Engineer: The target is a bacterial 8-oxo-dGTP diphosphatase.

Target sequence: MLQVTCAIIEHDEKILICQRSAAMKLPLKWEFPGGKIETGESKEDCLRREIKEELNIDIVIERALTVVEHHYPGFSLRLYPFVCRLTAGELKVTEHVQAKWVEIPQLPEYDWAEADLPIVQEYCLHRLFR

Starting minibinder sequence: MSFLYEALVEIKKEFEKEGKHKELIKLLVRLKEIEELENNEELAKLFLNAVKKGKIKEIYTKIMKGKSAKEAKEELVKLLKEVAKQ

Co-folded model of the target and the binder:
């Protein structure tokens, strides 16, 4: 079971979403950026490291969302999502095909990785009605 | 916790159980456009009542088939009042 973090990064009322490359598992699917937790690494340190490596930005982690367990053909993951705020840096996509800042009504129009869908759903409920 | 939010939590549980994540997101976006649900406690109570009576599919249909937020609201209000009489 893979242990993975991901970040819902907020900036100016928009959320950052990223498209996986054609060479990755789940090719071309949309996701929240993040990565695998390394031995001895906290979830928060993992998230800050992965976001800096993948996108060249700094974030502040504000809160956790519900952990998702998902079983894909050939692998399973436990996904730890965090709502974050952009604090510094200039967005530079190094791993994904592209990244986009989107508004909440646009979110269901993207071809999401299945594990991310419960996260999008929870985030939308909190953001729109809390 | 508002009556509306309580109802939405119940709807979320049902949609998660059925794997209908995109449908829920679209529903939430459309419901936000129906501003009266947040501003009218009586309407929110009727909404929660209908959800607790198992009318989630009917609610979804009324909200998503409307061509506008106004049309969706009108159909929703009609449904909620009918369910309250049961």
């Amino acid at each position: 079971m893979l242990q993975v973090t991901c970040a819902i990064i907020e900036h100016d009322e928009k959320i950052l979403i990223c498209q996986r490359s054609a060479a990755m598992k789940l090719p071309l699917k949309w996701e929240f950026p993040g990565g695998k937790i390394e031995t001895g690494e906290s979830k928060e340190d993992c998230l800050r490291r992965e976001i800096k490596e993948e996108l060249n930005i700094d974030i502040v982690i504000e809160r956790a969302l519900t952990v998702v367990e998902h079983h894909y053909p050939g692998f399973s993951l436990r996904l730890y999502p965090f709502v974050c705020r952009l604090t510094a840096g200039e967005l530079k996509v190094t791993e994904h095909v592209q990244a986009k800042w989107v508004e909440i009504p646009q979110l269901p129009e993207y071809d999401w990785a299945e594990a991310d869908l419960p996260i999008v759903q929870e985030y939308c409920l909190h953001r729109l009605f809390r | 916790m508002s009556f509306l939010y309580e109802a939405l939590v119940e709807i979320k549980k049902e949609f998660e159980k059925e794997g209908k994540h995109k449908e829920l997101i679209k529903l939430l976006v459309r419901l936000k456009e129906i501003e009266e649900l947040e501003n009218n406690e009586e309407l929110a109570k009727l909404f929660l009542n209908a959800v607790k009576k198992g009318k989630i599919k009917e609610i979804y249909t009324k909200i998503m088939k409307g061509k506008s937020a106004k049309e969706a609201k009108e159909e929703l209000v009609k449904l909620l009042k009918e369910v309250a009489k049961q």

Analyst: All structures and binding effects here are computed rather than measured.

Engineer: Would the binder bind better or worse after H21F/I25L?

Analyst: Worse, by prediction, so the starting design remains the baseline. Binder H21 rests against target L117 and P118 and hydrogen-bonds to Q121. Phenylalanine touches all three but cannot make that bond. L25 keeps isoleucine's contacts with target P108, V120 and Q121 and adds C124. Either mutation could be responsible.

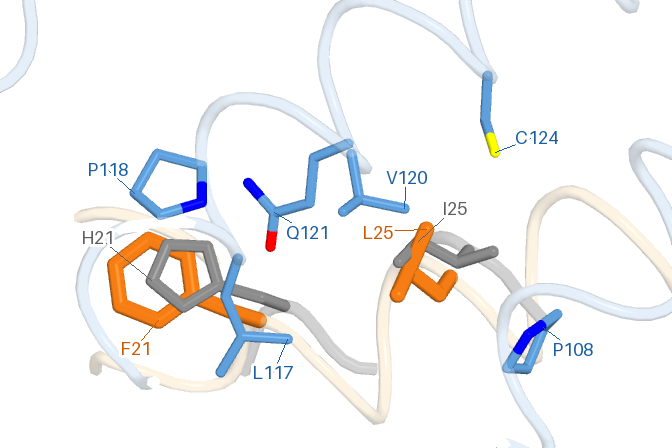
I25L and H21F beside target P108, L117, P118, V120, Q121 and C124, with old side chains gray, new ones orange and target residues blue. Throughout, dashed lines are the polar contacts of just the one model drawn; the text goes by what most predictions agree on, which may be fewer bonds.

Engineer: Is my colleague right that L8K/K20E/H21N binds more poorly than the baseline?

Analyst: Yes, it is predicted to bind far more poorly. This mutant cannot be placed reliably, so its contacts are unknown. Binder L8 in helix 1 normally lies against target L125 and F129, a greasy patch that probably suits a charge badly. The mutations at H21 and at loop residue K20, which only grazes target Q121, may contribute.

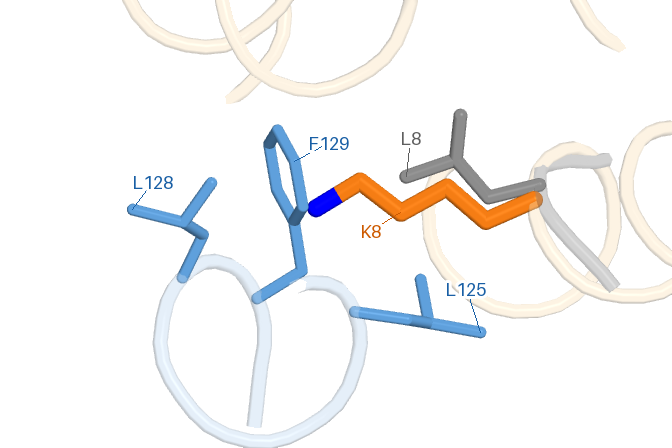
L8K laid onto the earlier design's pose, near target L125, L128 and F129.

Engineer: Suppose I25T/E38Q is introduced. What happens to binding?

Analyst: It is expected to weaken. In helix 2, the smaller, more polar T25 touches target P108 and C124 but lets go of V120 and Q121, suggesting a poorly filled site. Loop residue 38 now only brushes target F129, and binder K22 loses its hydrogen bond to the backbone of target Y110.

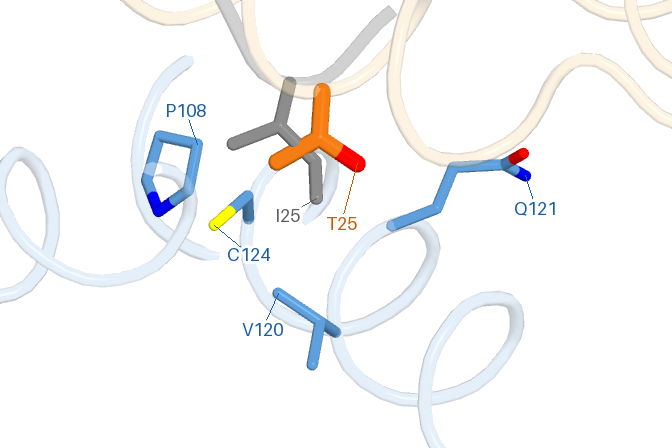
I25T among target P108, V120, Q121 and C124.

Engineer: How does K12T/H21F/L31N stack up against the baseline?

Analyst: Far behind in predicted binding. The short T12 gives up lysine's contacts with target E122 and L125, and perhaps a charge attraction to E122. F21 again lacks the bond to target Q121, and binder K22 loses hold of target Y110 and L117. New contacts, including N31 against target L128, evidently do not compensate.

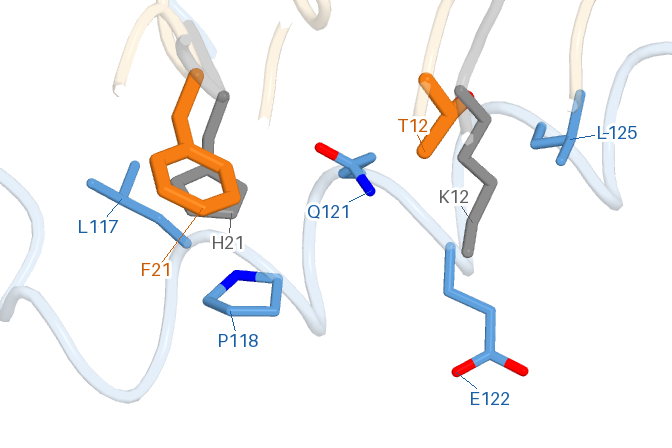
H21F and K12T with target L117, P118, Q121, E122 and L125.

Engineer: Would binding be better or worse after Y5Q/E38W?

Analyst: Neither, it is predicted to be similar, and the baseline stays. Q5 gives up tyrosine's packing against target L125, F129 and R130, while W38 finds no lasting partner. Binder L31 now leans on target F129, which may offset those losses.

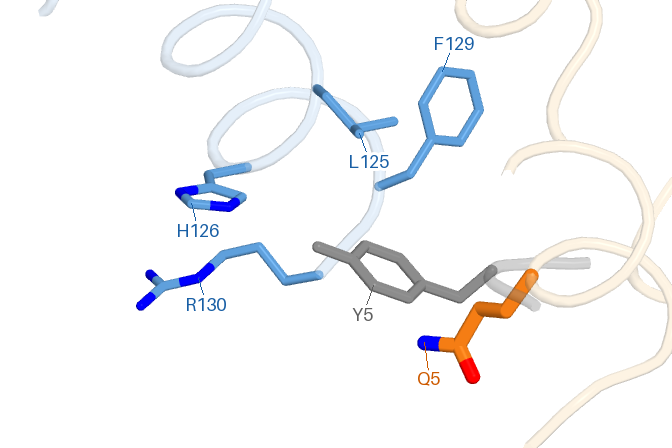
Y5Q near target L125, H126, F129 and R130.

Engineer: Is it true that L24E/I25H binds more poorly than the baseline?

Analyst: Yes, the computed drop is large. No dependable pose emerges to explain it. In the baseline, L24 touches target Q121 and I25 sits against target P108, V120 and Q121. Making both hydrophobic neighbors polar plausibly makes this face of helix 2 costly to bury.

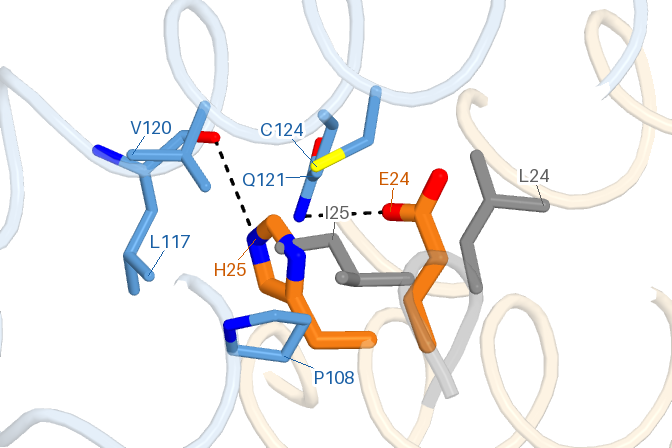
I25H and L24E with target P108, L117, V120, Q121 and C124.

Engineer: What happens if F3Y/V29I/A44G is introduced?

Analyst: Predicted binding improves, and this becomes the baseline. In helix 2, V29 touches only target P105, whereas isoleucine, one carbon larger, also reaches P108. Binder H21 adds packing against target Q121. Positions 3 and 44 have no stable target contact before or after, so V29I is the likeliest contributor, though no mutant isolates it.

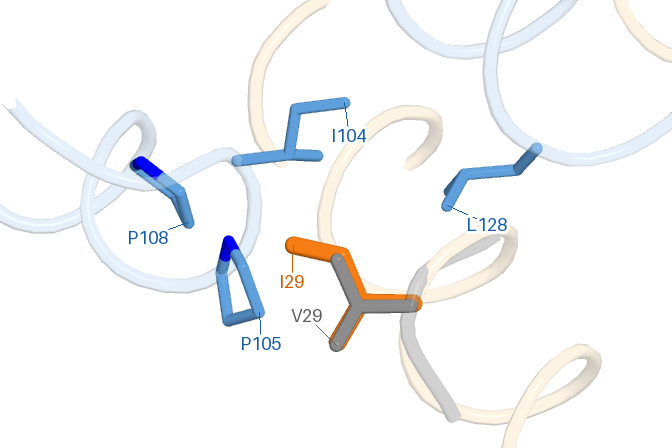
V29I beside target I104, P105, P108 and L128.

Engineer: How does Y5F/H21R compare with this new baseline?

Analyst: It is predicted to fall far behind. F5 keeps tyrosine's partners and adds target H126. R21 stays on target L117 and P118 but loses Q121, hydrogen bond included, and binder K12 parts from target E122. Those losses cast more suspicion on the arginine.

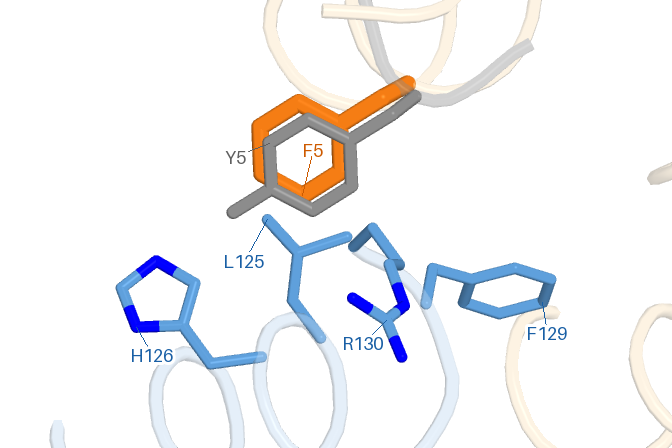
Y5F with target L125, H126, F129 and R130.

Engineer: Would the binder hold on more tightly or more loosely after E16S/H21R?

Analyst: Much more loosely, according to the prediction. In helix 1, S16 loses glutamate's hydrogen bond to target Q121, and binder K12 again leaves target E122. R21 keeps all of histidine's contacts this time, so bonding to target Q121 from that position is apparently not enough.

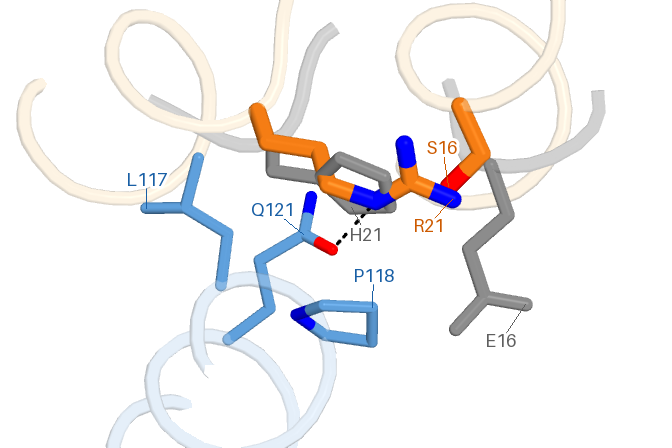
H21R and E16S near target L117, P118 and Q121.

Engineer: Is my colleague right that Y5F/L24Y binds more poorly than the baseline?

Analyst: No, it is predicted to bind more strongly, and both mutations join the baseline. F5 covers target L125, F129 and R130 just as tyrosine does, and Y24 takes over leucine's contact with target Q121. Binder E16 and H21 lose their hydrogen bonds to that glutamine, but K12 and E16 now pack against it, and I25 reaches target C124. Snug packing may outweigh those bonds, though neither mutation can be credited alone.

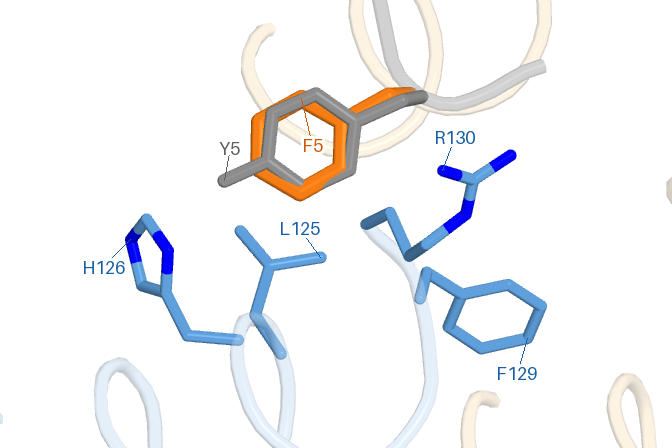
Y5F against target L125, H126, F129 and R130.

Engineer: Suppose F5Y/L28M/L31F goes in. What happens?

Analyst: Modelled binding weakens sharply. Y5 loses target R130, but M28 still touches target C124, L125 and F129, and F31 still touches F129. Binder E16 even regains its bond to target Q121. The contacts explain little here; perhaps leucine's shape fits this end of helix 2 better.

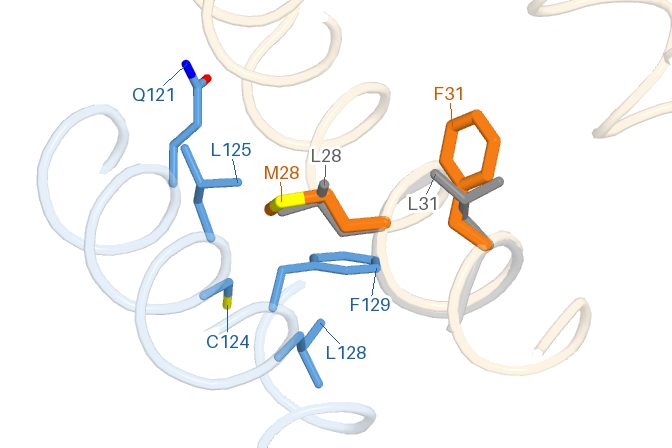
L28M and L31F with target Q121, C124, L125, L128 and F129.

Engineer: How does H21R/E35V stack up?

Analyst: Roughly level in predicted binding, so the baseline holds. R21 keeps histidine's packing and adds a hydrogen bond to target Q121, while V35, at a previously unengaged loop position, skims target F129. Binder K12, E16 and I25 lose contact with target E122, Q121 and C124 respectively, so gains and losses may cancel.

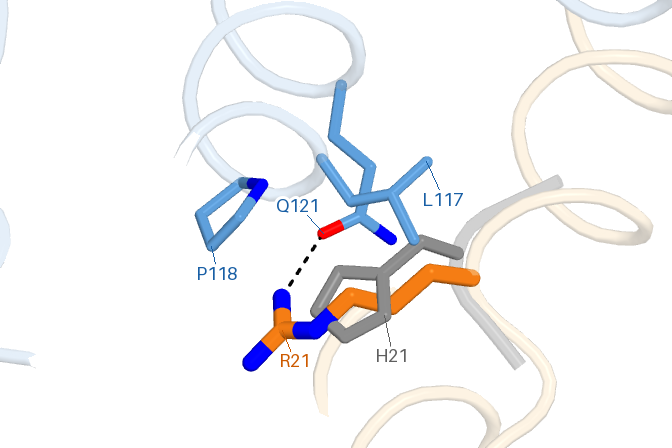
H21R beside target L117, P118 and Q121.

Engineer: Is binding better or worse with H21Y/Y24S/I25F?

Analyst: Far worse, as computed. Y21 keeps the same partners, and S24 trades packing against target Q121 for a hydrogen bond. F25 loses target V120 and Q121, while binder K22 loses its bond to target Y110 and K26 leaves target P108. A ring at 25 may be too bulky for helix 2 to seat, and removing the one at 24 may also hurt.

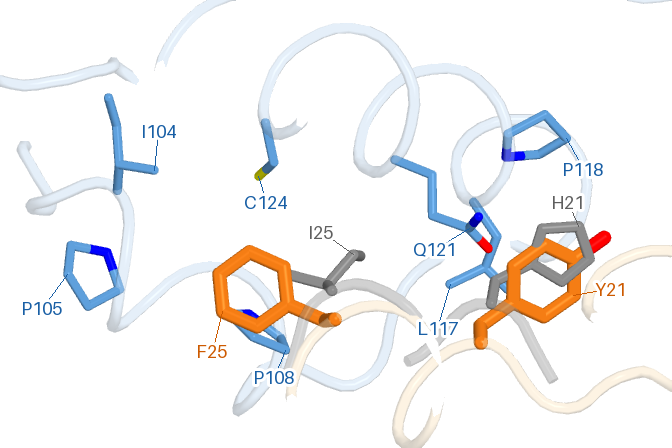
I25F and H21Y among target I104, P105, P108, L117, P118, Q121 and C124.

Engineer: Is it true that E16S/H21R/E41D binds more poorly than the baseline?

Analyst: No, predicted binding is comparable, and the baseline is unchanged. S16 and R21 both gain hydrogen bonds to target Q121, and binder S2 gains one to the backbone of target R130, although K12 loses target E122. Position 41 stays off the interface. The earlier cost of E16S/H21R is absent, perhaps because F5 and Y24 now cushion it, though E41D also differs.

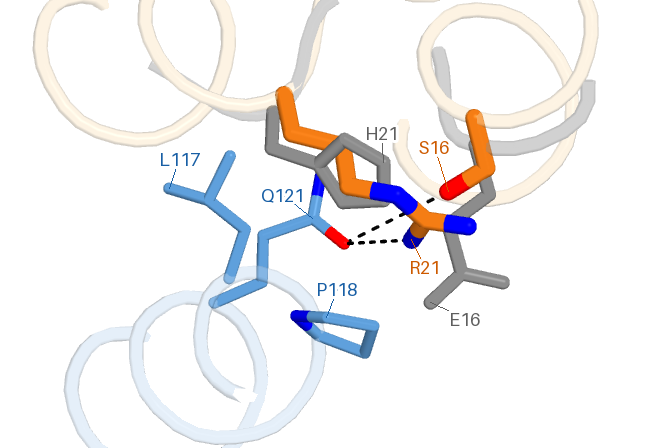
H21R and E16S with target L117, P118 and Q121.

Engineer: What happens to binding with T61N/K73Y?

Analyst: Little change is predicted, and neither mutation is kept. These positions in helices 4 and 5 make no lasting target contact before or after, which probably explains it.

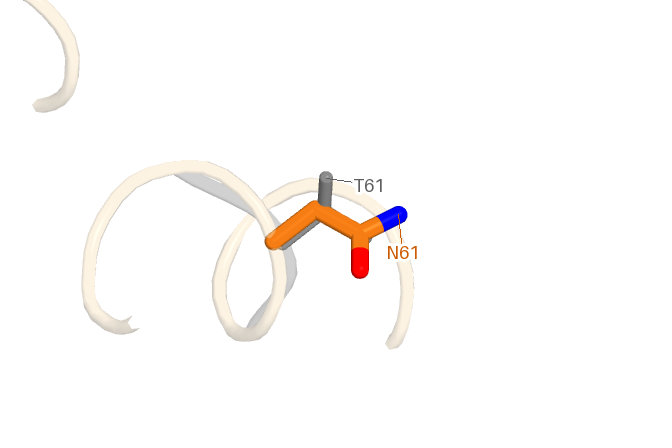
T61N, with no target residue close enough to draw.

Engineer: Where does L31H/E38F stand against the baseline?

Analyst: Far behind, by prediction. H31 still touches target F129, but F38 loses that contact, and binder E16 and I25 slip off target Q121 and C124 respectively. Since Y5Q/E38W tolerates losing the same loop contact, the likelier problem is a polar histidine replacing leucine against a hydrophobic ring.

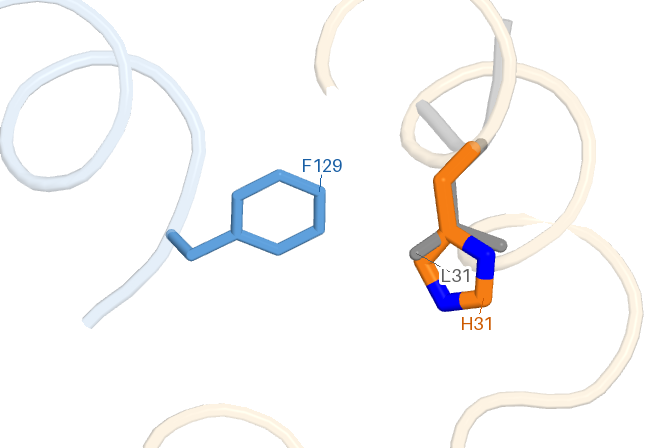
L31H beside target F129.

Engineer: Which design comes out best overall?

Analyst: The one carrying F3Y/Y5F/L24Y/V29I/A44G. It is predicted to bind far better than the start, with a confidently modelled interface.

Final sequence: MSYLFEALVEIKKEFEKEGKHKEYIKLLIRLKEIEELENNEELGKLFLNAVKKGKIKEIYTKIMKGKSAKEAKEELVKLLKEVAKQ

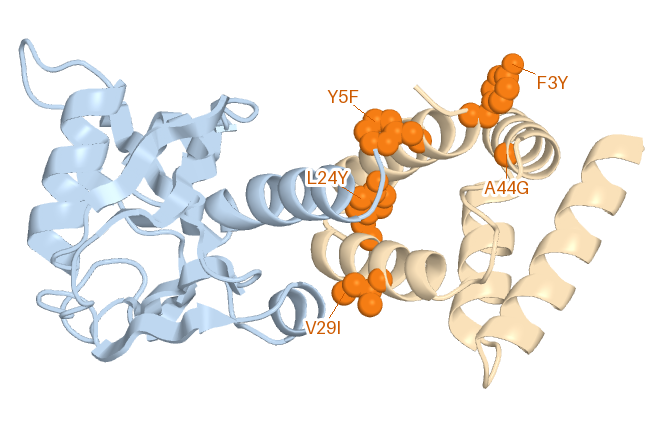
The final complex, with the target pale blue, the binder pale orange and side chains that differ from the start as orange spheres.

Engineer: What does this target want from a binder?

Analyst: The predictions favor well-fitted hydrophobic side chains along helices 1 and 2. Binder L4, F5, L8, L28 and L31 cover the patch around target L125 and F129. Isoleucine at 25 fits between target P108 and V120, and another at 29 spans target P105 and P108. Binder H21 and Y24 pack around target Q121, where hydrogen bonds appear optional. Lysines 22 and 32 bond to the backbone of target Y110 and L128, and K12 meets target E122.

They disfavor charged or polar replacements at binder 8, 25 and 31, and every mutant replacing I25, L28 or L31 fares worse. Arginine at 21 is tolerated only in mutants of the F5/Y24 baseline, without gain. Because the mutations come in groups, these single-position preferences remain inferences.